The target is FAD synthase from Candidatus Harrisonbacteria.

Target sequence: MTLKQIKMKKILAFGSFDKLHDGHRQFLTRAKALGTYLVVAVAPDAVIQSLKNHLPQNSASQRIQTLKDSHLVDEVVLSDINSRSWNILKRVKPNIIALGFDQDDLRSSLEQHLEQTYPQVETTDGNWQSNPKKPKIEVLEKY

Starting nanobody, numbered sequentially rather than by an antibody scheme: QVQLQESGGGLVQAGGSLRLSCAASGNSSILNNAGWYRQAPGKEREFVAAILRDGFTIYADSVKGRFTISRDNAKNTVYLQMNSLKPEDTAVYYCASLSRNYWGQGTQVTVSS

Here is the predicted structure of the unmutated complex.
Amino acid sequence: MTLKQIKMKKILAFGSFDKLHDGHRQFLTRAKALGTYLVVAVAPDAVIQSLKNHLPQNSASQRIQTLKDSHLVDEVVLSDINSRSWNILKRVKPNIIALGFDQDDLRSSLEQHLEQTYPQVETTDGNWQSNPKKPKIEVLEKY
Amino acid sequence: QVQLQESGGGLVQAGGSLRLSCAASGNSSILNNAGWYRQAPGKEREFVAAILRDGFTIYADSVKGRFTISRDNAKNTVYLQMNSLKPEDTAVYYCASLSRNYWGQGTQVTVSS
């Protein structure tokens, strides 16, 4: 039996997850496969109403419970009410952020925030490289 | 303590078939959400297939149409039928409990051209 040395590779994913369907289950399974610990940030009801001009069918509490009952995720949290703050990243500290193909607006906002928060660092050779603390964005394809 | 034991690996010619098995000891629910991963030398582990508690199946694009995941709940066992094997399928294949973050020690699959 191999000595268990599991390096935590935390994935953060976002969504409404209103009425969990097969597309959600495929997304979550593929997101989990990017690492070892999947945290899902569920959009608050007010954020969904602001973005989509209607309330979700299920409340944030119901959507959170449905995700927990699926056993496809390791942790479920409520995302920030102010989505531009990106405080969720400080709280979760993910290694990978998994986005759906249809989350272009979220991707653009995230990329801008990451570039400002994790500026390039100088190597000992005087070259510049990506900040090693910057989480990697992985965009999952539609199926 | 939960143990996952893979079997069925081996050497096979390109175009051939293998059937991998993953038997779980103890609690039958450990394989309710189960999957197969593989890792080739020098590469990161990659997802191959999953089967969820209600039987819903998910496949990586590279194996769709060639591989089939299935489960026998009476035997507490998950299977991966691998057909039309290619040299690029060569890897160590690991069974995993998706809910528990456990995986076995792996079984080697080698596909010769």

All structures and binding outcomes here come from computation, not from experiment.

The first mutant replaces I with V at position 58, in the binder's CDR2, where I58 rests against Q26 and T29 of a target helix. Predicted binding strength seems higher than for the starting design. V58 keeps both contacts and adds target R30. Valine is branched like isoleucine but one carbon smaller, which may let it settle closer to the helix. This mutant becomes the reference, the best design so far, on which further replacements are made.

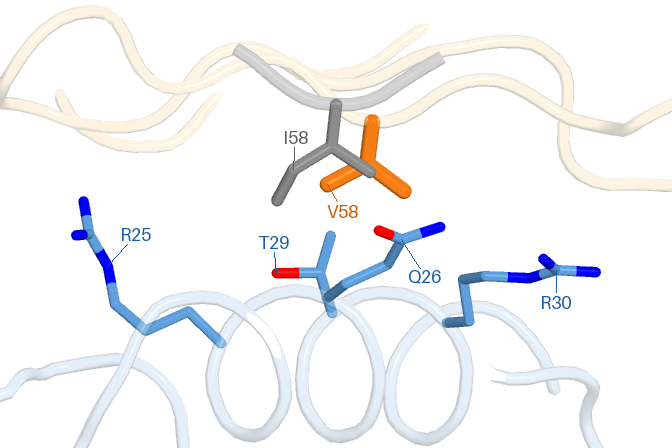
I to V at position 58, with the old side chain gray, the new one orange, and target R25, Q26, T29 and R30 blue. Here and below, any dashes link polar atoms that lie close in one sampled model; the discussion ignores those that don't recur across predictions.

Here L to M at position 52 and D to L at position 54 are examined, both in CDR2. L52 touches target L72, and D54 forms a salt bridge with target R25. Modelled binding is greatly diminished by the pair, and no reliable pose emerges. Leucine cannot form the salt bridge, and flexible methionine may fit less snugly, but their effects cannot be separated. The reference stays.

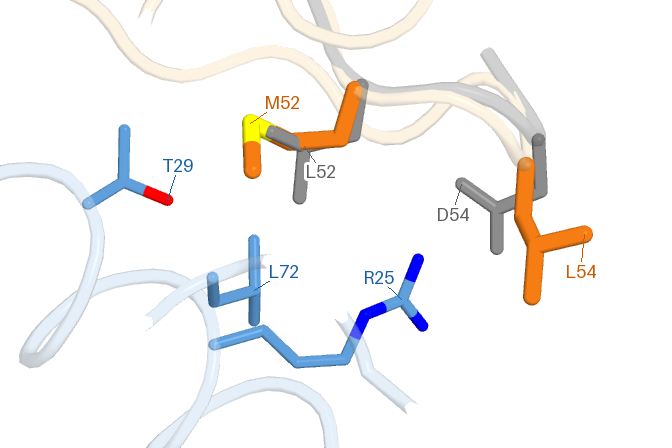
L to M at position 52 and D to L at position 54, overlaid on the reference pose with target R25, T29 and L72.

Also in CDR2, R to K at position 53 is paired with F to I at position 56. R53 only grazes target H71, while F56 lies against target D22, R25 and Q26. Following these replacements, the target is predicted to be bound far worse than by the reference. The binder has no dependable placement, and neither change is kept. F56 has more contact to lose, so a poor fit of isoleucine is plausible, though K53 may contribute.

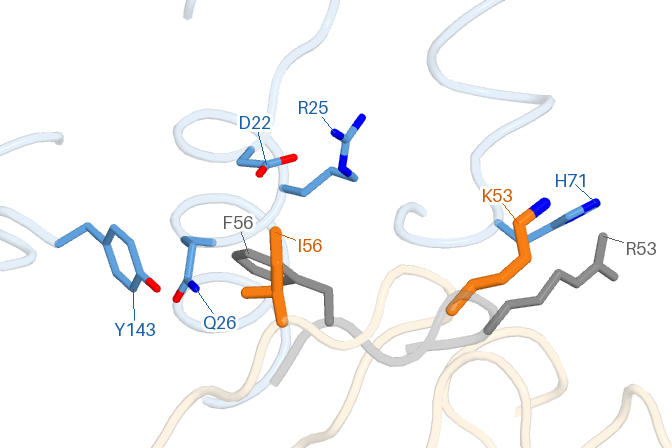
F to I at position 56 and R to K at position 53, with target D22, R25, Q26, H71 and Y143.

In CDR3, R to Y at position 100 changes a residue with no lasting target contact. This mutant is computed to leave the binder less able to bind the target. Y100 finds no steady partner either, so the contacts do not explain the loss. The reference keeps R100.

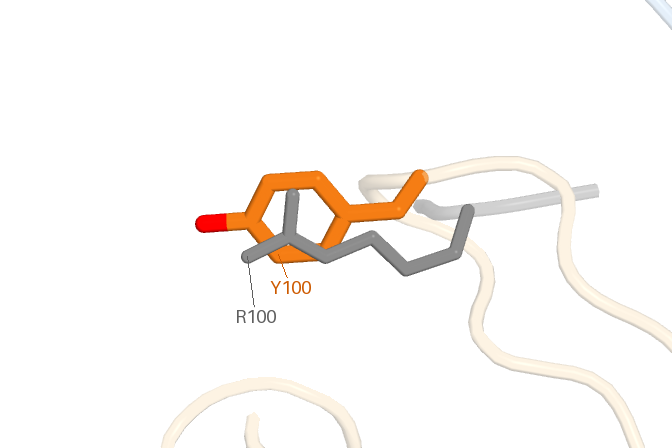
R to Y at position 100, with no target residue near enough to draw.

The next mutant combines L to G at position 52 with F to Y at position 56. In the reference, L52 meets target L72, and F56 covers target D22, R25 and Q26. Predicted binding strength seems far lower than for the reference. No trustworthy pose is found, and the pair is dropped. Glycine removes a hydrophobic side chain and may loosen CDR2, while tyrosine adds a hydroxyl that needs room; either could be responsible.

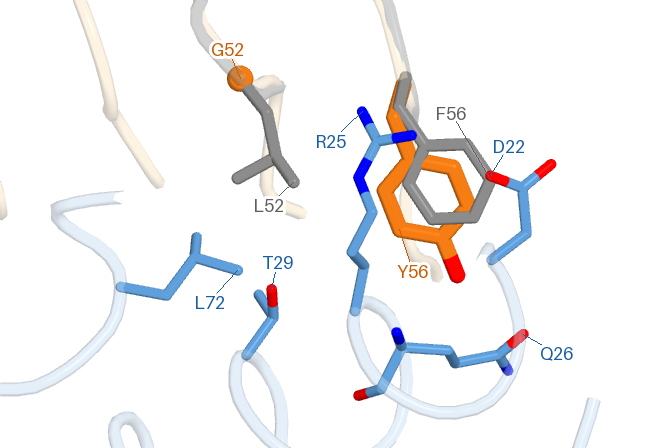
F to Y at position 56 and L to G at position 52, overlaid on the reference pose with target D22, R25, Q26, T29 and L72.

Here L to N at position 52 is examined alone, again at the contact with target L72. Computed binding is sharply diminished by it, and the complex has no well-defined arrangement. Asparagine is close to leucine in size but polar, which suggests that this spot needs a nonpolar surface against the target's leucine. L52 stays.

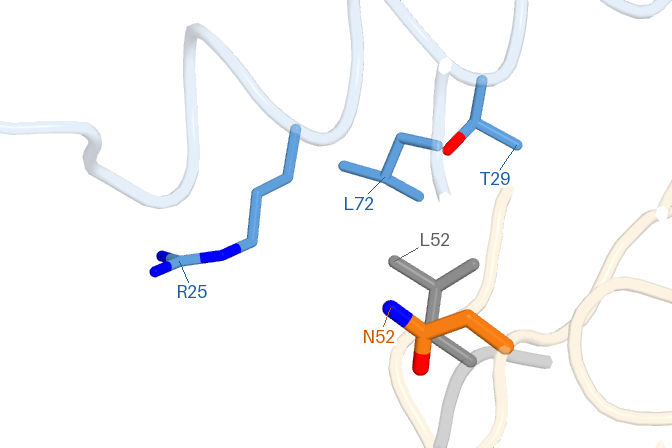
L to N at position 52, with target R25, T29 and L72.

L to P at position 52 comes with L to I at position 98. L52 leans on target L72, and L98, in CDR3, hydrogen bonds through its backbone to target K32. Following these replacements, the target is expected to be bound far worse than by the reference. No convincing pose results, and both are discarded. Proline may distort CDR2 and forfeit the leucine contact, although an effect of I98 cannot be excluded.

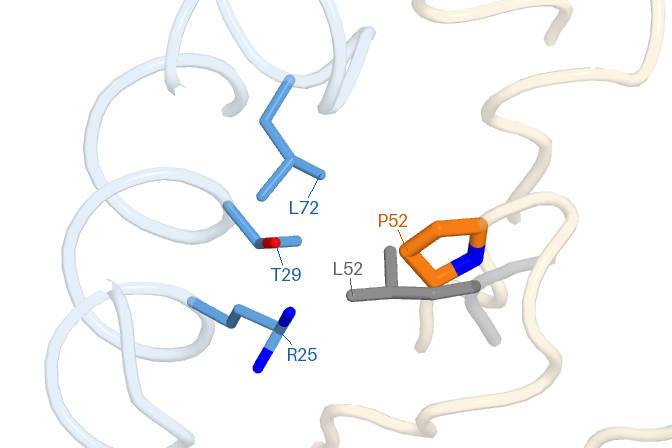
L to P at position 52, with target R25, T29 and L72.

N to D at position 101 alters a CDR3 residue that hydrogen bonds to target K32 and to the backbone of target T36. The mutant is predicted to leave the binder far less able to bind the target, and its placement is uncertain. Aspartate might seem a good partner for lysine, but it lacks asparagine's hydrogen bond donor, which the backbone contact may require. Its charge could also be unwelcome near target D74. N101 is retained.

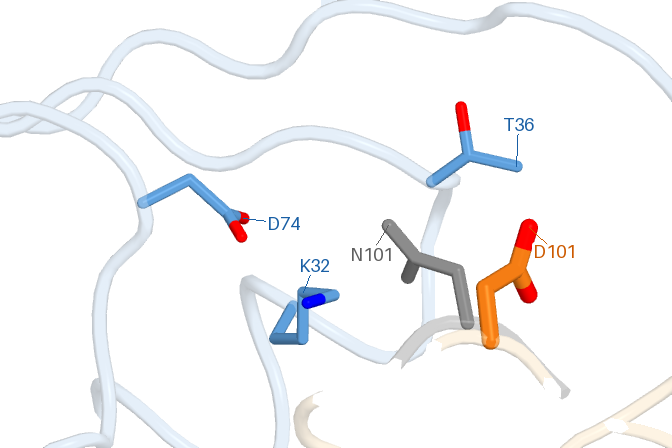
N to D at position 101, with target K32, T36 and D74.

F to L at position 56 is now combined with R to Y at position 100. F56 sits on target D22, R25 and Q26, while R100 has no stable partner. Predicted binding strength seems higher than for the reference. L56 touches D22 and R25, Y100 still makes no steady contact, and the pose shifts. Binder N33 gains contact with target L72 and binder V58 with target Y143, although binder D54 comes near the like-charged target D22. Since Y100 alone was unfavorable, the gain points to L56, whose smaller side chain may let the binder reseat. Both replacements enter the reference.

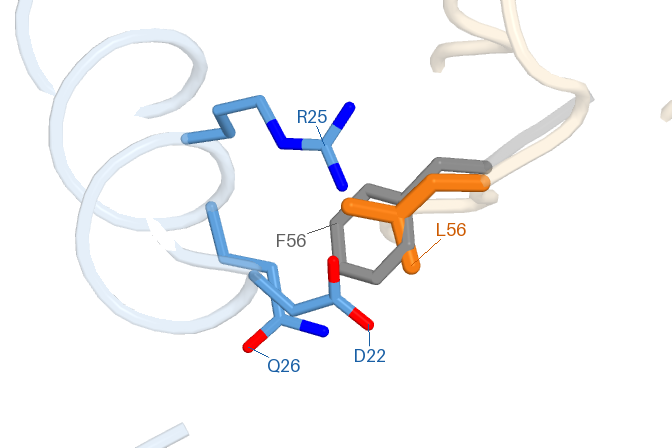
F to L at position 56, with target D22, R25 and Q26.

Here N to L at position 33 and L to F at position 56 are examined. N33, in CDR1, hydrogen bonds to the backbone of target S70 and H71 and touches L72; binder L56 meets target D22 and R25. Modelled binding is greatly diminished by the pair, with no credible pose, and the reference stands. The earlier mutant carrying F56 and Y100 still held a pose and differs only at position 33. This implicates L33, probably because its side chain cannot hydrogen bond to the target loop.

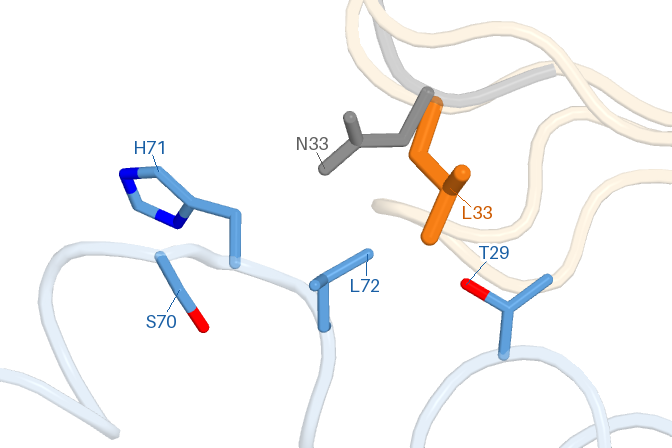
N to L at position 33, overlaid on the reference pose with target T29, S70, H71 and L72.

The next mutant has R to E at position 53 and Y to P at position 59. In the current pose, R53 hydrogen bonds to the backbone of target D69, and the Y59 backbone bonds to target Y143. Following these replacements, the target is predicted to be bound worse than by the reference. E53 only brushes target S70, and the P59 backbone bonds to target R30 instead. Target R25 loses its salt bridge with binder D54 and its contact with L56, and binder V58 leaves Y143. Charge reversal near D69, proline's rigidity or both may displace CDR2. Neither is kept.

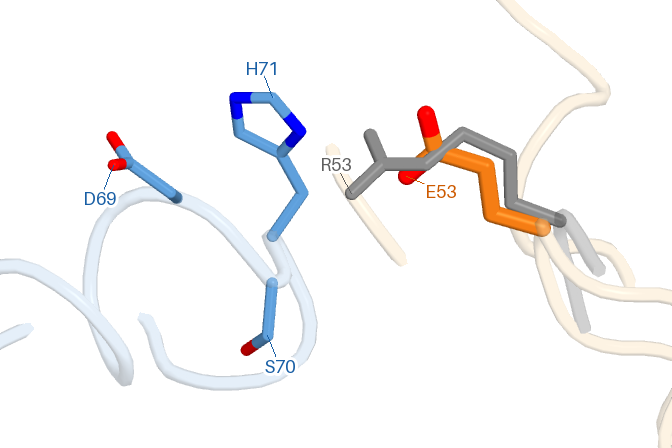
R to E at position 53, with target D69, S70 and H71.

I to V at position 30, in CDR1, accompanies Y to L at position 100. Neither old residue contacts the target consistently. This mutant is computed to leave the binder better able to bind the target. V30 still has no steady partner, but L100 lies against target K32 and T36, and framework W103 reaches target L3. In exchange, binder N33 loses target H71 and L72, and binder Y37 loses target A33. Leucine may suit the nonpolar parts of the lysine and threonine, though its share is not separated from that of V30. Both join the reference.

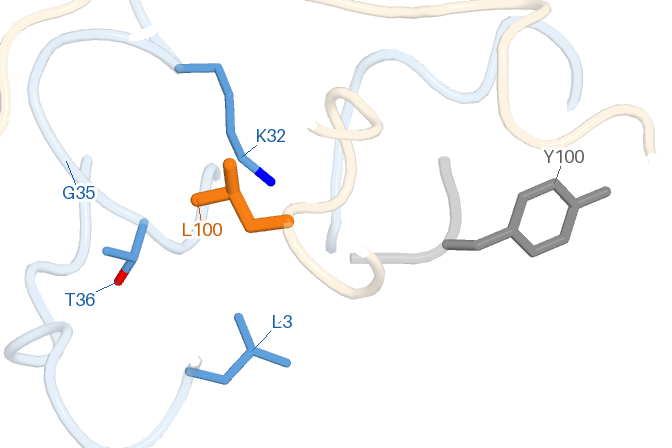
Y to L at position 100, with the old binder overlaid on the new pose beside target L3, K32, G35 and T36.

L to G at position 56 is paired with V to I at position 58. L56 now touches target D22 and Q26, and V58 contacts target Q26, T29, R30 and Y143. Predicted binding strength seems far lower than for the reference. The mutant has no settled pose and is set aside. I58 allowed a pose in the starting design, so removing the side chain at 56 is the likelier cause, perhaps compounded by crowding at 58.

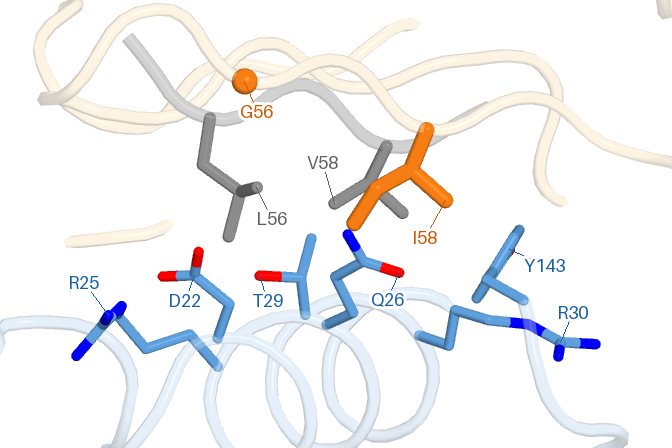
V to I at position 58 and L to G at position 56, with target D22, R25, Q26, T29, R30 and Y143.

Here N to S at position 33 and Y to L at position 59 are examined. N33 hydrogen bonds to the backbone of target S70, and Y59 uses its own backbone to bond to target Y143. Computed binding is diminished by the pair. L59 preserves its bond, but S33 has no steady contact. Binder L56 gains target R25, while binder W103 loses target L3. Serine may be too short to reach the target loop, although L59 could also matter. The reference is unchanged.

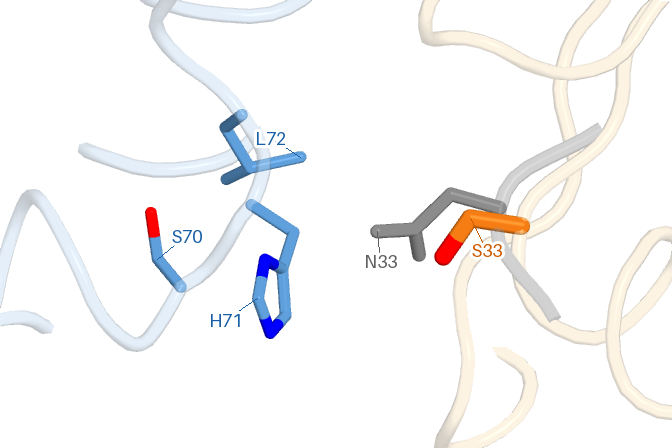
N to S at position 33, with target S70, H71 and L72.

L to W at position 52 comes with Y to K at position 59. L52 rests against target R25 and L72, and the Y59 backbone bonds to target Y143. Following these replacements, the target is expected to be bound far worse than by the reference. No reliable pose appears, and both are dropped. Tryptophan is hydrophobic but may be too bulky here; the effect of K59 alone is unknown.

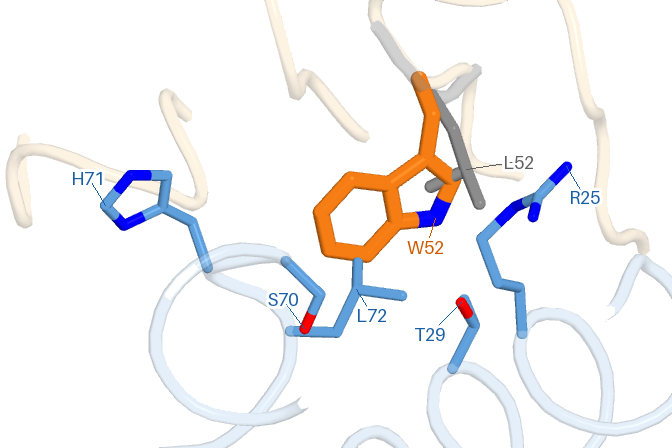
L to W at position 52, overlaid on the reference pose with target R25, T29, S70, H71 and L72.

The best design overall carries I to V at position 30, F to L at position 56, I to V at position 58 and R to L at position 100. Its interface is modelled with confidence, and it is predicted to bind far better than the starting nanobody.

Final sequence: QVQLQESGGGLVQAGGSLRLSCAASGNSSVLNNAGWYRQAPGKEREFVAAILRDGLTVYADSVKGRFTISRDNAKNTVYLQMNSLKPEDTAVYYCASLSLNYWGQGTQVTVSS

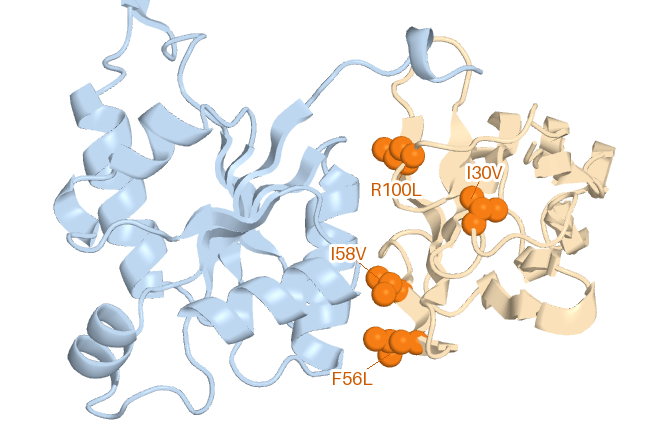
The whole final complex, with the target pale blue, the binder pale orange and side chains that differ from the start as orange spheres.

Against this target, the predictions favor compact aliphatic side chains along the helical face from target D22 to A33. Binder L56 and V58 cover one part, L100 meets target K32 and T36, and L52 spans target R25 and L72. Every mutant that changes L52 fares far worse, though only asparagine is tested alone. Framework residues extend the surface, including F47 on target A33, W103 on target L3 and I6, and E44 in a salt bridge with target K9.

The predictions also favor keeping particular polar residues in the binder: N33 for the backbone of target S70, D54 for target R25, and asparagine rather than aspartate at 101. Position 59 bonds through its backbone, and V30 has no evident contact role. The choices to avoid, most of them seen only in paired replacements, are polar, tiny or bulky residues at 52, glycine or isoleucine at 56, leucine or serine at 33, and proline or charge reversal at the CDR2 positions tried.